Designing a minibinder against a bacterial type II toxin-antitoxin system RelE/ParE family toxin

Target sequence: MRYEVVITRSAERELKSLSVAVAQRIGDRLRALANGQHPGQARRLKGSANFRLRVGDYRVIYTVEDQSRRVTILAIGHRRDVYKDR

Starting binder: MDIVKFKFEEDGDNPRLVLFVGENASDKEEKAGLLLLFIMANKRVRKELKKLSKKEREKIMKELFDIVYDNLDKYSPDELVDLVLEEVKKNQ

Co-folded model of the target and the binder:
Amino acid sequence: MRYEVVITRSAERELKSLSVAVAQRIGDRLRALANGQHPGQARRLKGSANFRLRVGDYRVIYTVEDQSRRVTILAIGHRRDVYKDR
Amino acid sequence: MDIVKFKFEEDGDNPRLVLFVGENASDKEEKAGLLLLFIMANKRVRKELKKLSKKEREKIMKELFDIVYDNLDKYSPDELVDLVLEEVKKNQ
């Protein structure tokens, strides 16, 4: 399967504070989604699918564009910040 | 033929790194690509990469991928960041 992955600047800022082990787990979940094990509950936002993952104490917000098969990581939030980002 | 490939896209003032994963990529190749994508979010790595031209950055990405692919089961993630940084600096 062919797909693309890109990380926004906002998500990059959050990633630099993560352990690489957590980042690997996020990557593993994105692989499963990109390989068509249906992230399919994601809803369109401005022509893109929006989806949420939970990885340990983190939440990952991403979109998937079906035509280009591009996964865009929009944001990563720590559960400790849940009071702010609910 | 490309198994794993990286490109920098223009995105306003800040180019962003795009990872392409081909249909024939193995699980290890895919993991190495994703891991490198995340390593590239490291501020130290991005700072050094900006010193290279777009063409130079795209050329070096294959070498960076090979470093991660060959070493991901031998070294800690922090050590992989340092290996990647060393390679980027050599190409300045």
């Amino acid at each position: 399967m062919r797909y693309e992955v890109v990380i926004t600047r906002s998500a990059e800022r959050e990633l630099k504070s993560l352990s690489v082990a957590v980042a690997q787990r996020i990557g593993d979940r994105l692989r499963a989604l990109a390989n068509g094990q249906h992230p399919g509950q994601a809803r369109r936002l401005k022509g893109s699918a929006n989806f949420r993952l939970r990885v340990g104490d983190y939440r990952v917000i991403y979109t998937v564009e079906d035509q280009s098969r591009r996964v865009t990581i929009l944001a990563i939030g720590h559960r400790r910040d849940v009071y702010k980002d609910r | 033929m490309d198994i794993v490939k990286f490109k920098f896209e223009e995105d306003g003032d800040n180019p962003r790194l795009v990872l392409f994963v081909g249909e024939n990529a193995s699980d290890k190749e895919e993991k190495a690509g994703l891991l490198l994508l995340f390593i590239m979010a490291n501020k130290r790595v991005r700072k050094e990469l900006k010193k290279l031209s777009k063409k130079e950055r795209e050329k070096i990405m294959k070498e960076l991928f090979d470093i991660v692919y060959d070493n991901l089961d031998k070294y800690s993630p922090d050590e992989l960041v340092d290996l990647v940084l060393e390679e980027v600096k050599k190409n300045q």

All structures and binding changes here are computed predictions, not laboratory measurements.

Step 1. Is the F38Y/R46M variant a stronger binder than the starting design, our first incumbent?

Prediction: No, far weaker, with no reliable placement on the target. Binder helix residue F38 sits against target I7, L15, A23, G27 and I73, a nonpolar patch that may not suit a hydroxyl. Methionine also cannot keep R46's salt bridge to target E12.

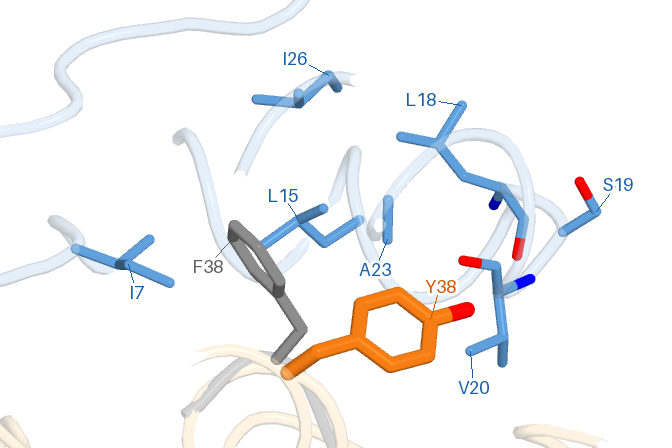
F38Y overlaid on the earlier pose near target I7, L15 and A23, with the old side chain gray, the new orange and target residues blue. These views use one predicted model apiece and draw its polar contacts as dashes; only those that persist from model to model count as bonds in the text.

Step 2. Are V21W, E30N and L34W tolerated without loss of affinity?

Prediction: No, much affinity is lost, and the pose is uncertain. Binder V21 pairs with target Y3, E30 forms a salt bridge with target R31, and L34 touches target V5, G27 and R31. Two tryptophans may crowd this region, while asparagine removes the charge.

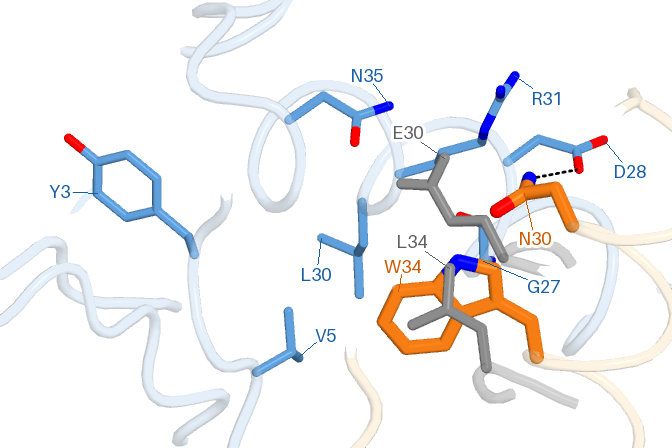
L34W and E30N near target Y3, V5 and R31.

Step 3. Could you say whether V18L, F20V and E30L favour binding?

Prediction: They are strongly unfavourable, leaving no dependable complex. On the binder's second strand, V18 and F20 rest on target V6 and E4. Both are resized, and leucine cannot supply E30's salt bridge or its hydrogen bond to target Y3.

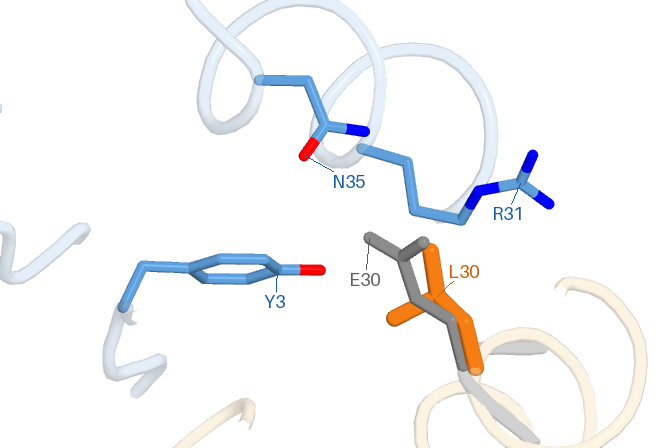
E30L overlaid on the earlier pose near target Y3, R31 and N35.

Step 4. What do K31R and K43D do to complex formation?

Prediction: They leave it about the same, so the incumbent stays. Binder position 31 still puts a positive charge against target R31. D43 lies against target K16, which K43 only grazes, but forms no salt bridge.

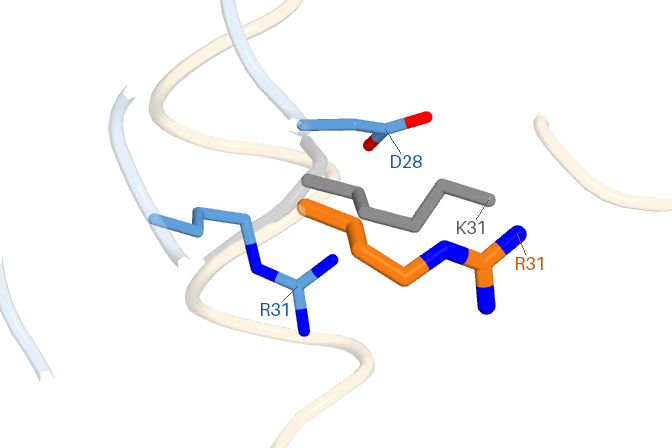
K31R near target D28 and R31.

Step 5. Is the E9L/V18T/F38Y variant a stronger binder?

Prediction: No, far weaker, with its position unresolved. The binder's first strand loses E9's salt bridge to target R70, and threonine adds polarity where V18 meets target V6. Tyrosine at 38 again accompanies a loss, though never alone.

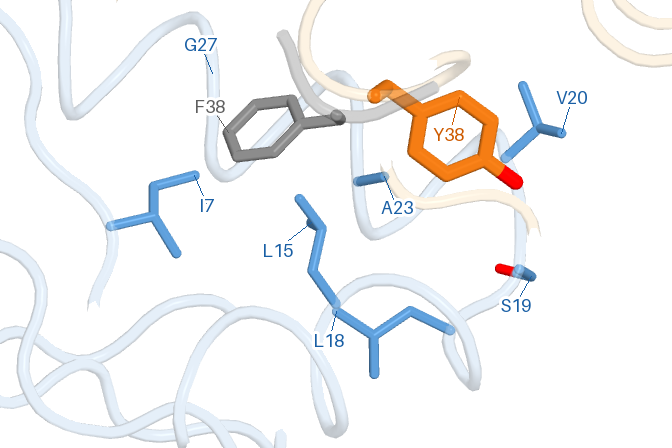
F38Y near target I7, L15 and A23.

Step 6. Are R16E, F20Y and E23I tolerated without loss of affinity?

Prediction: No, affinity drops sharply and no clear pose emerges. Binder R16 lies near target R70, so reversing its charge looks sensible. However, F20 gains a hydroxyl beside target E4, and loop residue E23 turns nonpolar beside target M1 and R2. Their effects cannot be separated.

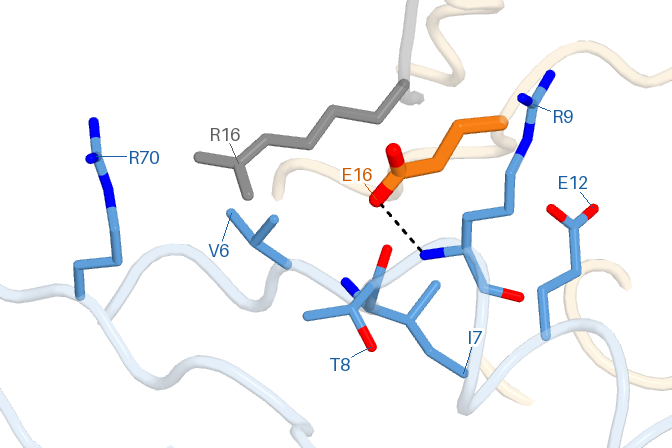
R16E near target V6, T8 and R70.

Step 7. Would you call D27F, K31D and A41L favourable for binding?

Prediction: They are unfavourable, and the docking is uncertain. K31D could relieve repulsion from target R31, but D27F removes a salt bridge to that same arginine. Leucine may also be too large where binder A41 meets target E12 and L15.

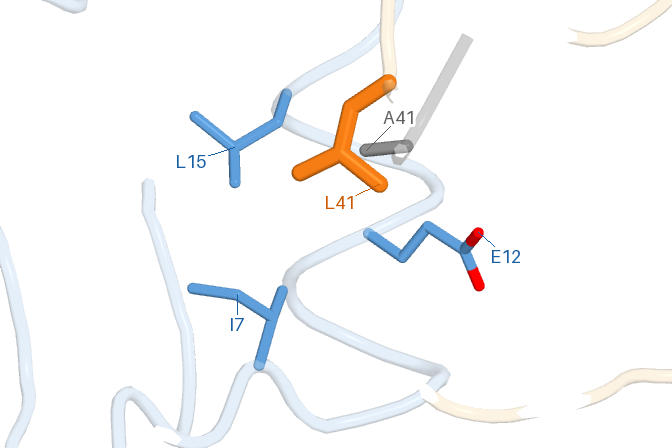
A41L near target I7, E12 and L15.

Step 8. How do E30N and L37K affect complex formation?

Prediction: It is strongly disfavoured, with no trustworthy arrangement. Binder E30 again loses its charge, and lysine replaces a leucine resting on target V5 and I7. Burying a charge there is probably costly.

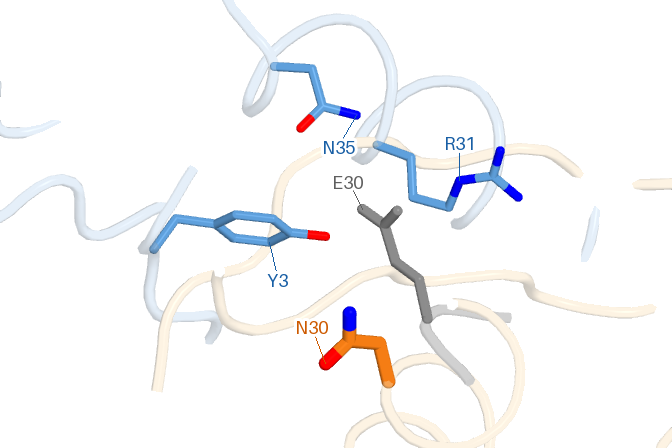
E30N overlaid on the earlier pose near target Y3, R31 and N35.

Step 9. Is the L34Y/R46Q variant a stronger binder?

Prediction: No, far weaker, and it cannot be placed reliably. Tyrosine enlarges the binder side chain facing target V5, G27 and R31, while glutamine gives up R46's salt bridge to target E12. Neither can be singled out.

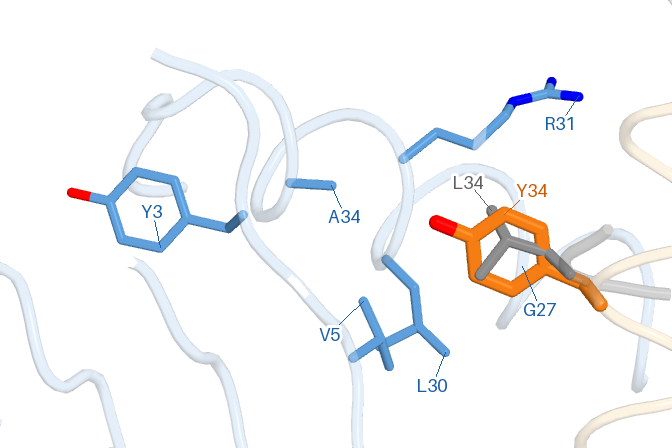
L34Y near target V5, L30 and R31.

Step 10. Are F38A and D66K tolerated without loss of affinity?

Prediction: No, the loss is large and the pose doubtful. Binder D66 has no lasting target contact, so suspicion falls on F38A, which probably leaves the patch around target L15 and A23 unfilled.

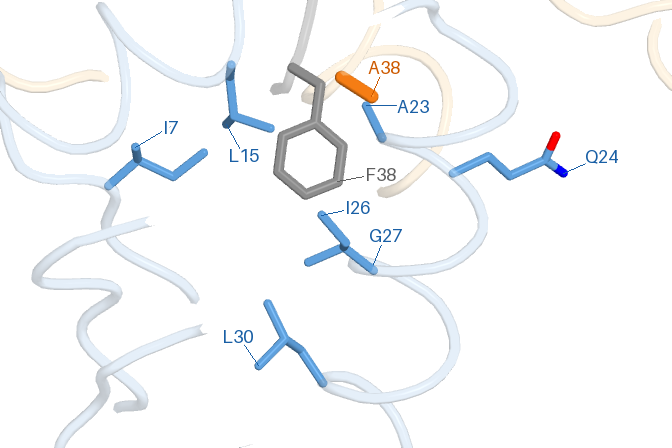
F38A near target I7, L15 and A23.

Step 11. Could you say whether L17Q, E30F and K31G favour binding?

Prediction: They are strongly unfavourable, giving no convincing complex. Binder strand residue L17 only brushes target V5, V6 and I7, but may support the binder's fold. Phenylalanine removes E30's salt bridge, and glycine may loosen the helix facing target R31.

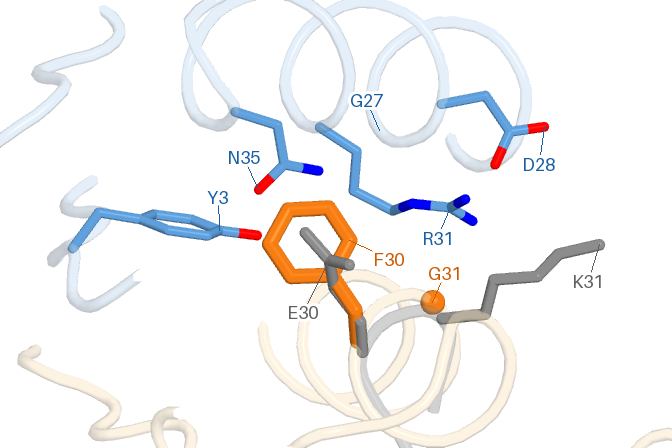
E30F and K31G overlaid on the earlier pose near target Y3 and R31.

Step 12. What do R16Q and F38M do to complex formation?

Prediction: It is favoured, and this variant becomes the incumbent. Binder Q16 keeps the contact with target V6 without a like charge near target R70. M38 touches less than phenylalanine does, but stays on target L15 and A23, perhaps fitting through its flexibility. Binder L17 and V21 gain backbone hydrogen bonds to target I7 and R2, although E9's salt bridge disappears. The two replacements share the credit.

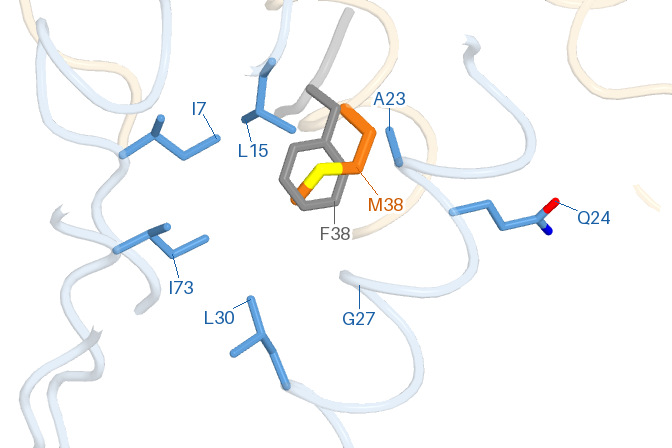
F38M near target L15, A23 and G27.

Step 13. Is the A25G/L34I/P77Q variant a stronger binder?

Prediction: No, far weaker, with no settled pose. Binder loop residue A25 hardly reaches target R2, L34 now touches target R31, and P77 rests on target V20 and A21. Glycine adds flexibility, isoleucine suits helices less well, and glutamine brings polarity to a nonpolar contact. Any could contribute.

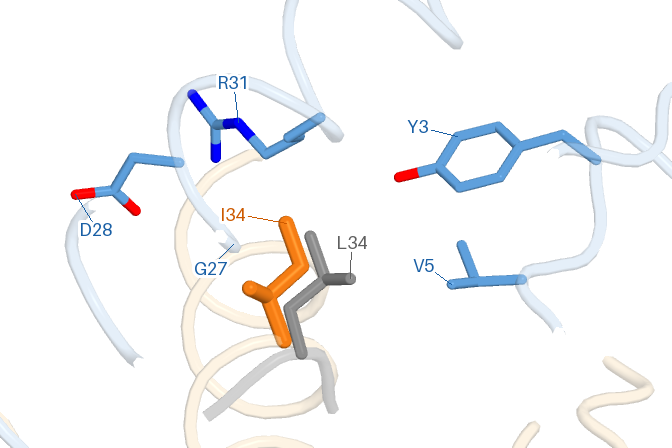
L34I overlaid on the earlier pose near target V5, G27 and R31.

Step 14. Are F8Y, P15S and L34Y tolerated without loss of affinity?

Prediction: Yes, affinity even improves, and all three join the incumbent. Binder Y34 reaches target V5 and L30 as well as R31, plausibly filling that surface better. On the binder strands, Y8 has no stable target contact and S15 only grazes target R9. Binder N14 gains a hydrogen bond to target R9 and E9 regains its salt bridge, while V21 loses its backbone bonds. L34Y also features in step 9's loss, so its value may depend on the accompanying residues.

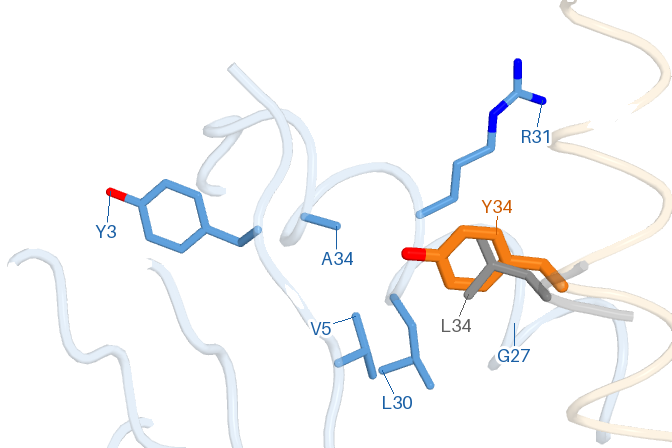
L34Y near target V5, L30 and R31.

Step 15. Would you call F20K and R46N favourable for binding?

Prediction: Yes, and both are carried forward. Binder K20 keeps the contact with target E4 and brings a complementary charge, though no salt bridge appears. R46 bridges to target E12 but sits near the positive target R9 and K16. Neutral N46 instead hydrogen-bonds to E12 and K16, and binder K50 takes over the salt bridge. Methionine and glutamine at 46 accompany earlier losses, so removing the charge is not evidently enough.

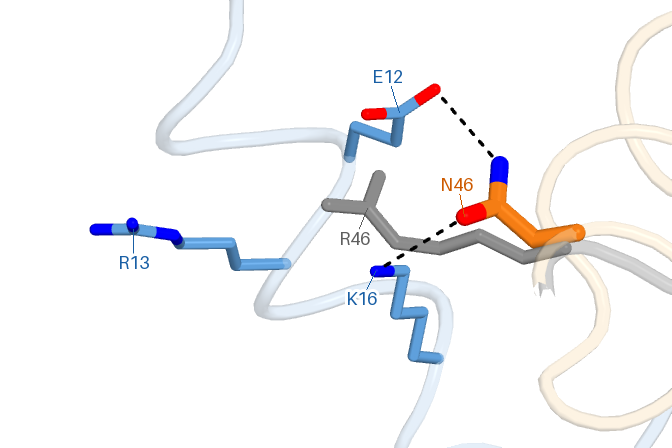
R46N near target E12, R13 and K16.

Step 16. How do E30A and V81I affect complex formation?

Prediction: It is disfavoured, so the incumbent stays. Binder helix position 81 touches target V20 either way. E30, which now forms a salt bridge with target R2 and a hydrogen bond with target N35, loses both as alanine, and binder E23 loses a backbone bond to R2. E30A is the likelier cause.

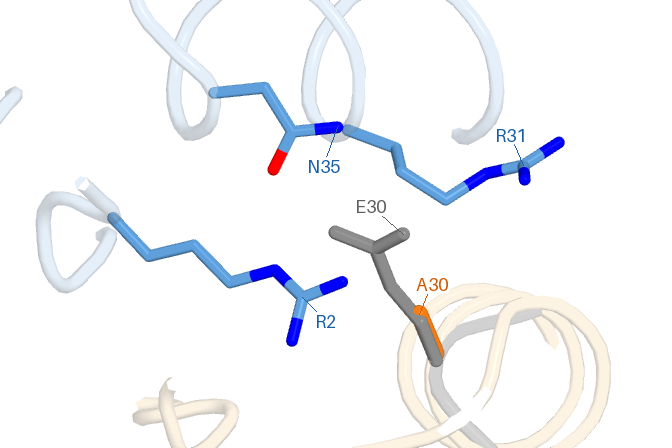
E30A near target R2, R31 and N35.

The best design comes from step 15 and carries F8Y, P15S, R16Q, F20K, L34Y, F38M and R46N. It is predicted to bind far better than the start, with a confidently modelled interface.

Final binder: MDIVKFKYEEDGDNSQLVLKVGENASDKEEKAGYLLLMIMANKRVNKELKKLSKKEREKIMKELFDIVYDNLDKYSPDELVDLVLEEVKKNQ

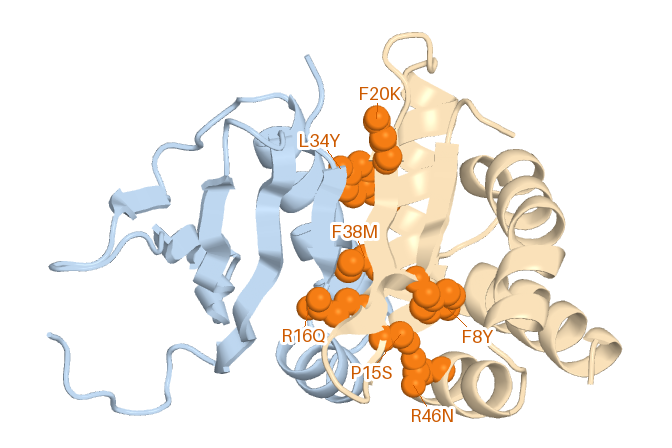
The final complex, with the target pale blue, the binder pale orange and side chains that differ from the start as orange spheres.

For this target, the predictions favour a binder strand whose backbone, at L17 and L19, pairs with target I7 and V5. Alongside it, they favour neutral Q16 near target V6 and R70, K20 beside target E4, and acidic E9 opposite target R70.

They also favour a binder helix covering the nonpolar surface, with Y34 on target V5 and L30, L37 on target I7, M38 on target L15 and A23, and small A41 on target L15. Around these, binder E30 supplies an acid for target R2, N46 and K50 serve target E12 and K16, and P77 and V81 cover target V20.

The predictions argue against removing the binder's acid at 30, since every such variant fares worse. They also discourage alanine or tyrosine at 38 and lysine at 37. Because every step combines replacements, these preferences for individual positions remain inferences.